# Designing a minibinder against adenylate kinase

The target is adenylate kinase from Candidatus Uhrbacteria bacterium.

Target sequence: MLKLSLMGPQGSGKGTQAELLSHHFGLPAITMSTLLKEEAGRAGPDAQRLAQLMKAGKLVPFEVTVRLLAQRLAAADAQKGFILDGFPRDRDQQDAFAKISDLTHVIFLDLTDEQAVERIRGRLICDGCEMVYHDIWNPPKEKDVCDRCGKILRHREDDTPGVIRERLMTYHRETEPVMRHYREQGILHWVDASNPIPVVHAAILNILKEDS

Starting binder: MREEFEEIMKKVEELVEEIEDEEAREHMRRYLRKLRRNFRGMDEESQEEIVEVISLFSSAPSFLRFMFRGYAEGN

Backbone model:
């Protein structure tokens, strides 16, 4: 039974790998940010409180995050294994999650801060339709014009290299004790995320086969 | 396996040549060259896993764009 967590900085390709692994194993890929957004969009005072925290940029309590994850893992499609994307993010989440389930593998998608900055700084977002482009790797047909709706594409104000580096520093600081814990358990594996997506995927599969 | 890889890569390379932006096209060319280089150095099992992944991409022309969009995702 595969119980996998994908970890790695912004730009490492965690979501793409989660989708590829979900397809390969027939297991659910559970993206923590998506789970939180879906809960925040529901009716009721608890959902509205969560939405207000997220809108204000305030920290979501780890108890809320872990409870939502526990509810998601109780679903029928998760009973034969699962793939977590974006969890755990810190030691509090890790400690609380250990009371609910274990993990069989933790894969860290390793990318230098410099490489992550280059991947994120080129991001373009459509004001009108939420389409995402990249000025180098996924450009629009016409410069700065959305292919889908024709509105202007812009870089996010917080996607400057300095701000991206601050987000990366926070990520590394928060996840270091998490990775140390899983390393001590012998289930932490490093994969070079600078390689092409299919190569990274094959490397992950090789790790998963060797531990079987 | 090597024949299957080459067949699929030819189709993907044709899609790359249709990219209008020269800088993006050249970046994608370098990406595919790195993929070929890694493929040659791998064992048969790893090569099979790569063929599986690139088969998904070559059968859906817009999937190259999806794959690289994932690099730009994240908060």
């Amino acid at each position: 039974m595969l119980k996998l967590s994908l970890m790695g900085p912004q730009g490492s390709g965690k979501g793409t790998q989660a989708e590829l692994l979900s397809h390969h194993f027939g297991l659910p890929a559970i993206t923590m940010s998506t789970l939180l957004k879906e809960e925040a969009g529901r009716a009721g005072p608890d959902a509205q409180r969560l939405a207000q925290l997220m809108k204000a940029g305030k920290l979501v309590p780890f108890e809320v995050t872990v409870r939502l994850l526990a509810q998601r893992l109780a679903a029928a499609d998760a009973q034969k294994g699962f793939i977590l994307d974006g969890f755990p993010r810190d030691r509090d989440q890790q400690d609380a999650f250990a009371k609910i389930s274990d993990l069989t593998h933790v894969i860290f998608l390793d990318l230098t801060d410099e490489q992550a900055v280059e991947r994120i700084r080129g991001r373009l977002i459509c004001d009108g339709c939420e389409m995402v482009y990249h000025d180098i790797w996924n450009p629009p047909k016409e410069k700065d014009v959305c292919d889908r709706c024709g509105k202007i594409l812009r870089h996010r104000e917080d996607d400057t290299p300095g701000v991206i580096r601050e987000r990366l520093m926070t990520y590394h600081r928060e996840t270091e004790p998490v990775m140390r814990h899983y390393r001590e358990q012998g289930i932490l594996h490093w994969v070079d995320a600078s390689n092409p997506i299919p190569v990274v995927h094959a490397a992950i599969l090789n790790i998963l086969k060797e531990d079987s | 396996m090597r024949e299957e890889f080459e067949e699929i890569m030819k189709k993907v390379e044709e899609l790359v040549e249709e990219i209008e932006d020269e800088e993006a096209r050249e970046h994608m060319r370098r990406y595919l060259r790195k993929l070929r280089r890694n493929f040659r150095g791998m064992d048969e099992e790893s090569q099979e896993e790569i063929v599986e992944v690139i088969s998904l991409f070559s059968s859906a022309p817009s999937f190259l764009r999806f794959m690289f969009r994932g690099y730009a995702e994240g908060n």

All structures and binding effects here are computed rather than measured, so they may be mistaken.

## Helix 3 and the loops

What happens when the binder takes S46->T, E52->L and Y71->T together? The modelled interaction gets much weaker. On helix 3, position 46 trades a hydrogen bond to target N206 for packing on A202, and leucine cannot keep E52's hydrogen bond to target H24. In the tail, the small T71 reaches target R119 but not W137 or I197. Any of these losses could matter, and the starting design stays.

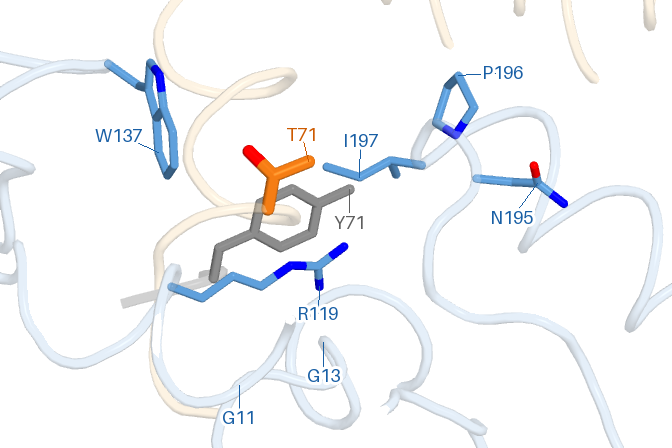
Y71->T near target R119, W137 and I197, with the old side chain gray, the new one orange and target residues blue. Throughout, dashed lines are the polar contacts of just the one model drawn; a bond that most other predictions lack is treated as absent in the text.

How does the starting design respond to D21->V, E23->M and V53->W? It underperforms badly in silico. Loop position 21 has no steady contact either way, while M23 on helix 2 gives up target I136 and only grazes W137. W53 meets the same target residues as valine, L20, P198 and H201, so its bulk brings no new partners. The set is dropped.

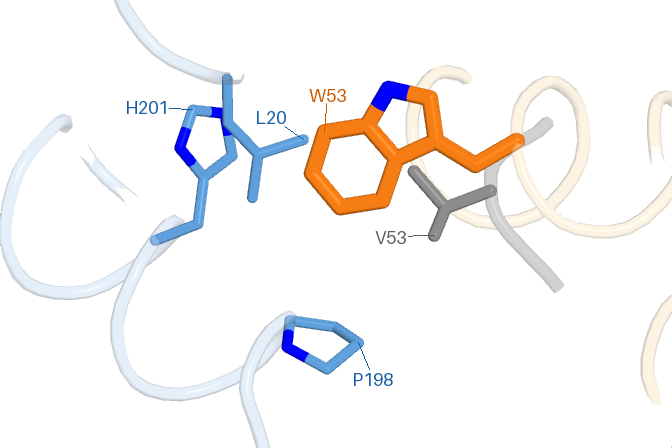
V53->W beside target L20, P198 and H201, with the old binder overlaid on the new pose.

## Helix 2 and its partners

And if we try Y31->I, K34->V and G74->N? Predicted binding is reduced. Both new helix 2 residues still touch target P196, but their hydrocarbon side chains cannot make the old hydrogen bonds to the I197 backbone and N195. In the tail, N74 bonds to target R123 and R156, where glycine's backbone bonded to Q10 and R123. The lost bonds may outweigh the new, and none of the mutations is kept.

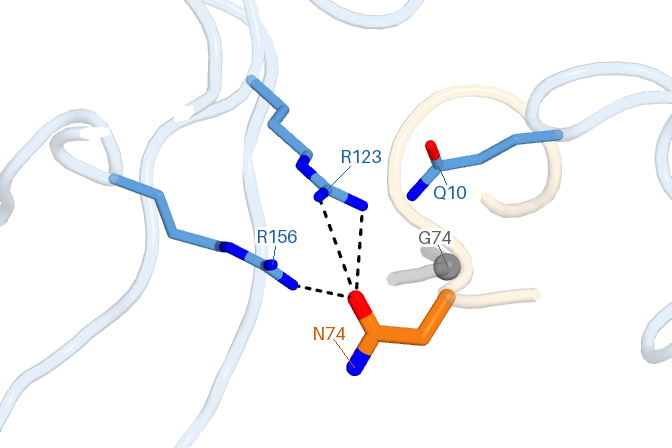
G74->N with target Q10, R123 and R156.

What about Y31->F, E45->F and R65->Y? This variant is far less likely to bind, by the model, and is discarded. Its placement is too uncertain to read new contacts. Chemically, F31 lacks the hydroxyl that bonded to the target's I197 backbone, and F45 cannot form a salt bridge with target K209, so either is a plausible cause. R65, on helix 4, was only brushing target N138.

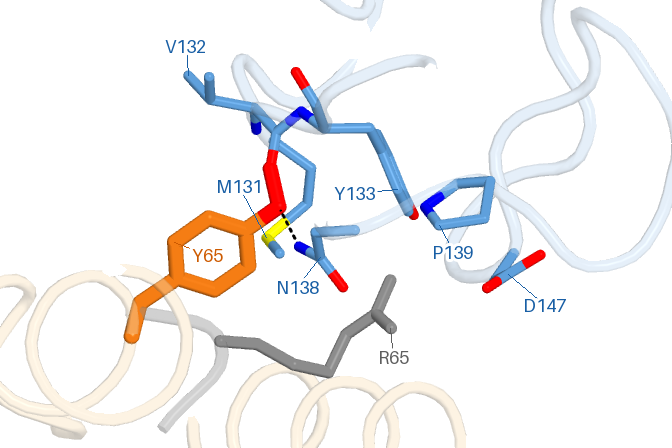
R65->Y near target N138 and P139.

## Around the target's W137 loop

Does F68->L alone change anything? It is predicted to be neutral. This helix 4 position moves its packing from target W137 to N138, and the binder's M67 picks up target P198 as V53 lets go of it. Gains and losses seem to balance, so the starting design remains.

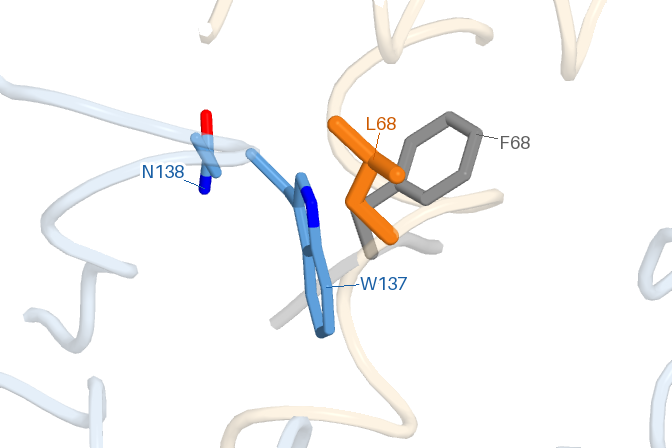
F68->L beside target W137 and N138.

What does E20->P do in the binder's first loop? Predicted binding is essentially unchanged. Neither residue holds a steady contact, which may be why the rigid proline is tolerated, although the binder's G74 loses its bond to target Q10. Proline is not adopted.

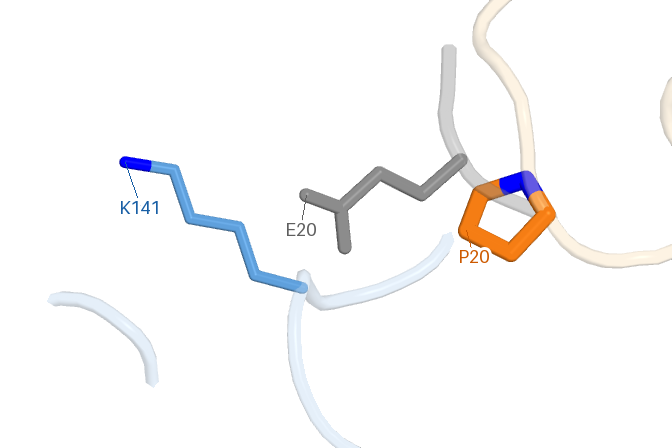
E20->P with target K141.

How do M28->K, R65->K and Y71->E fare? The modelled interaction gets stronger. On helix 2, M28 lay against target W137, whereas K28 packs on N138 and hydrogen-bonds to it, and the binder's A24 now meets W137. K65 makes no steady contact. E71 keeps only target R119, whose positive charge may suit a carboxylate. No single mutation can take the credit, but all three enter the best design so far.

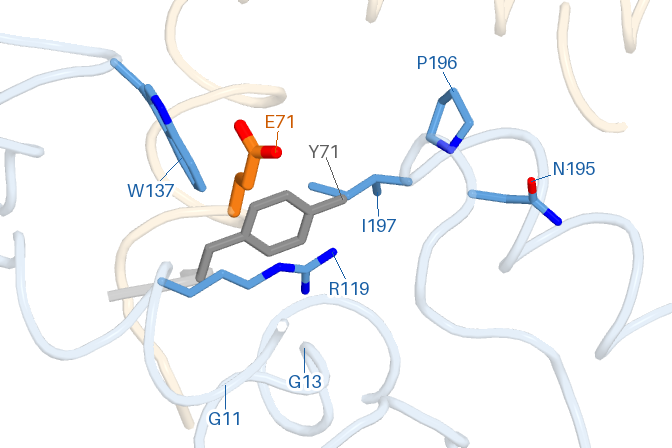
Y71->E near target R119, W137 and I197.

What does F68->L do in this new setting? Predicted binding is reduced, so phenylalanine stays. F68 now only skims target N138, while leucine packs against it, and the binder's E49 loses target A202. These small shifts do not clearly explain the result.

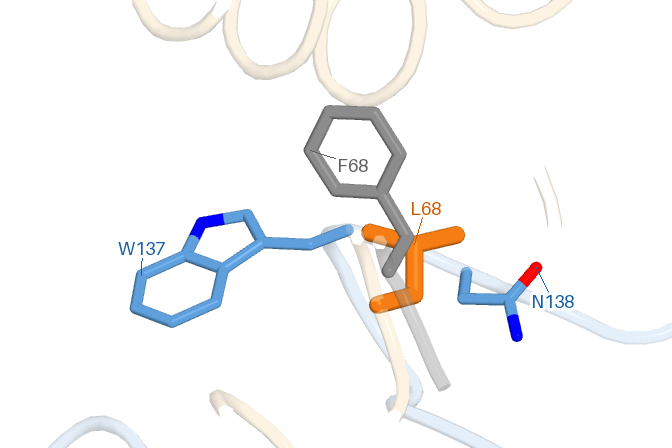
F68->L with target W137 and N138.

## The target's N195 to K209 stretch

What comes of N38->Q on helix 2? The mutation is predicted to be beneficial. Glutamine keeps asparagine's packing on target V199 and adds a hydrogen bond to N195, probably because one more methylene carries the amide within reach. Farther away, the binder's E71 gains contact with target G13 and hydrogen bonds to T16. This step isolates one mutation, and Q38 joins the best design so far.

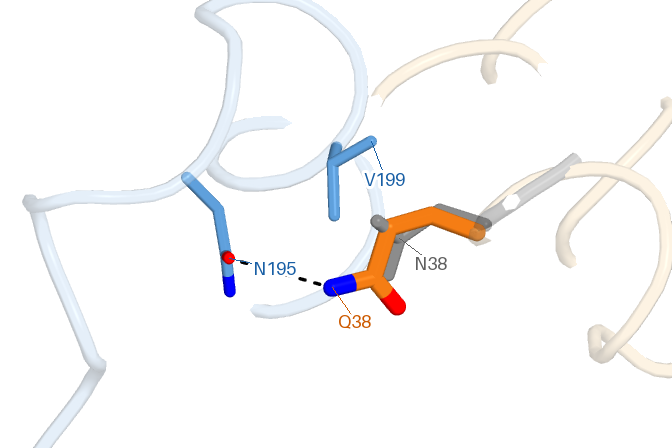
N38->Q with target N195 and V199.

Where do V12->M, E49->R and M67->L lead? Predicted binding is sharply reduced. Position 12 on helix 1 stays off the interface, and position 67 hardly reaches target I197 either way. R49 keeps the packing on target A202 and L205 and bonds to N206, but it replaces the salt bridge to K209 with two neighboring positive charges. Repulsion is a likely contributor, and the set is left behind.

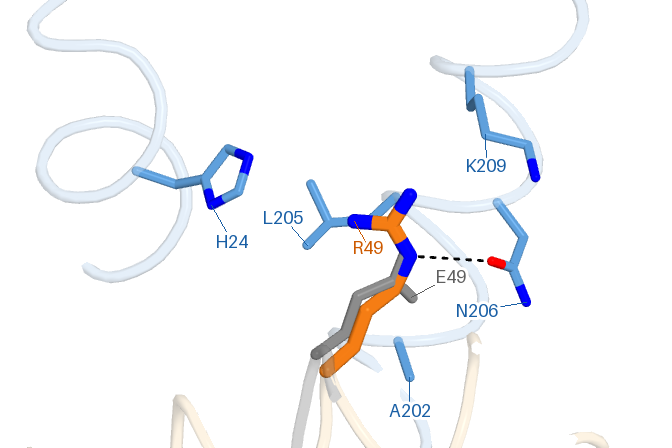
E49->R among target A202, L205, N206 and K209.

## Helices 2 and 4 and the tail

With Q38 in place, what does F68->L do? It is predicted to be strongly deleterious and is not kept. F68's backbone now hydrogen-bonds to target N138, whereas L68 merely packs there. The binder's A72 also loses target R123 and I125, and its E73 loses a salt bridge to target K37. Leucine has the same backbone atoms, so the ring presumably helps position the chain. One substitution can be harmless or costly depending on its surroundings.

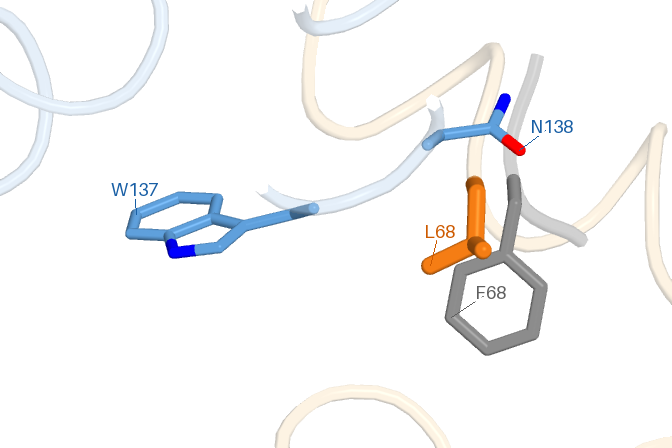
F68->L next to target W137 and N138.

How about A24->I, H27->W and E73->F? The modelled interaction gets far weaker. A24 sat against target W137 and P139, but the larger isoleucine meets I136 instead, while W27 touches W137 just as histidine did. The binder's K28 loses target N138, perhaps through crowding, and uncharged F73 forfeits the salt bridge to target K37. The best design so far stands.

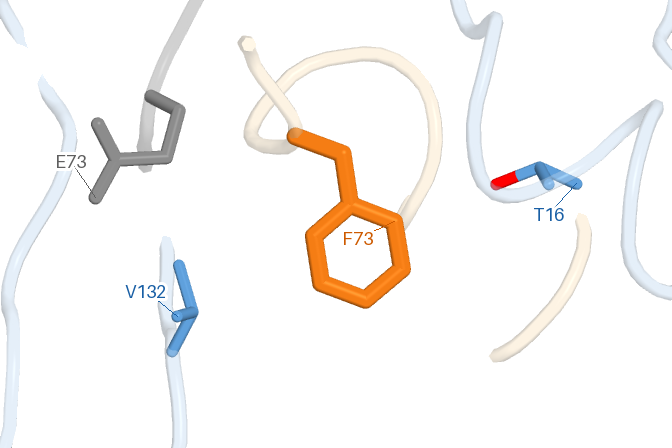
E73->F near target T16 and V132, with the old binder overlaid on the new pose.

What follows from H27->G, K28->M and L35->F, all on helix 2? The variant is much less likely to bind, by the model. G27 and M28 scarcely reach target W137, and lysine's hydrogen bond to N138 is gone. F35 extends leucine's contact with target P196 to P198 and V199, but the binder shifts and E71 loses target G13 and the T16 backbone. Extra local packing apparently cannot compensate, so nothing carries forward.

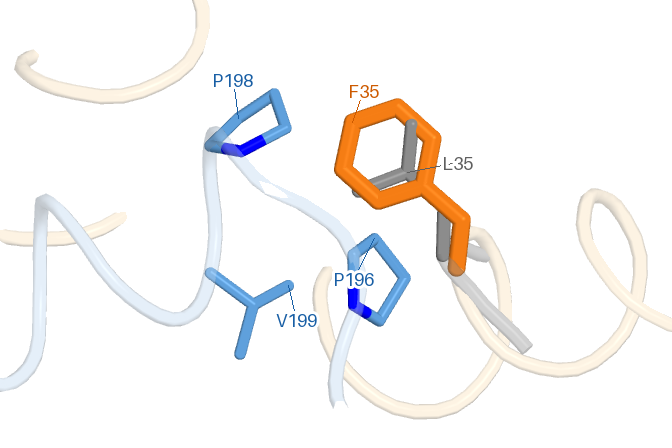
L35->F against target P196, P198 and V199.

What is the effect of E23->G, L56->E and F68->H? The combination underperforms by a wide margin in silico. G23 nearly loses target I136, and E56 on helix 3 swaps packing on target H23 for a hydrogen bond. H68 packs on target W137 and N138 without the earlier backbone bond. Glycine may also loosen helix 2, though the causes cannot be separated. These mutations are set aside.

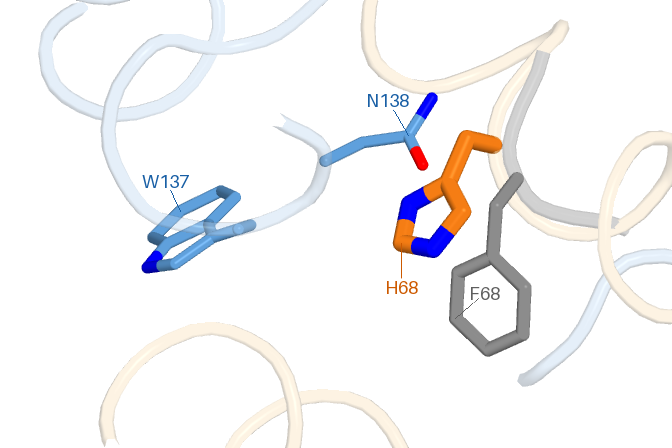
F68->H beside target W137 and N138.

How does the design take E49->Y, F63->R and E71->H? Predicted binding is reduced, and the binder shifts position. Y49 adds packing on target H24 but gives up the K209 salt bridge. On helix 4, R63 abandons phenylalanine's contact with target P198. H71 touches only target R119, losing glutamate's contacts with G13, G15, T16 and R123. Each loss could contribute, and the set is not retained.

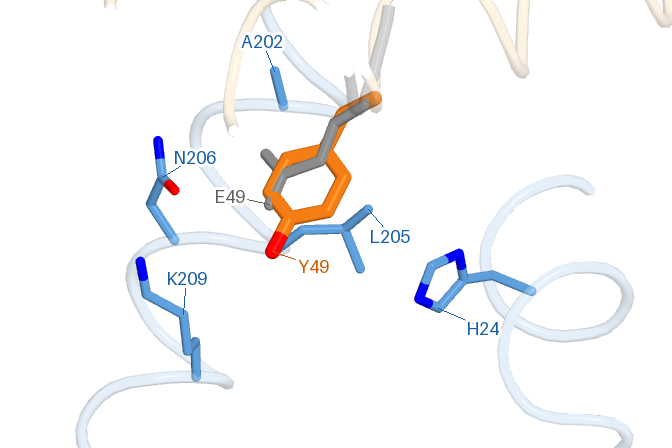
E49->Y among target H24, A202, L205 and K209.

## The resulting interface

The best design overall carries M28->K, N38->Q, R65->K and Y71->E. It far outperforms the starting binder in silico, with a confidently predicted interface.

Final sequence: MREEFEEIMKKVEELVEEIEDEEAREHKRRYLRKLRRQFRGMDEESQEEIVEVISLFSSAPSFLKFMFRGEAEGN

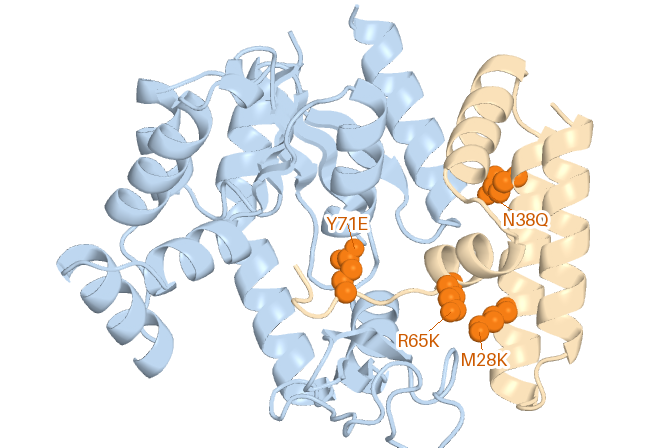
The whole complex, with the target pale blue, the binder pale orange and side chains that differ from the start as orange spheres.

The predictions favor a nonpolar core of binder L35, I50, V53 and F63 over the target's P196 to V199 stretch, edged by hydrogen bonds from Y31, K34 and Q38. Glutamine at 38 and phenylalanine at 68 have the clearest support, because each was tested alone.

Evidence elsewhere comes from grouped mutations and modelled contacts. It favors a small residue at binder position 24 beside target W137, and lysine at 28 to reach target N138. Glutamates suit binder positions 45 and 49 facing target K209, 71 facing T16, and 73 facing K37. The predictions argue against a positive charge beside target K209, glycines in helix 2, and trading hydrogen bonds or salt bridges for hydrophobic bulk.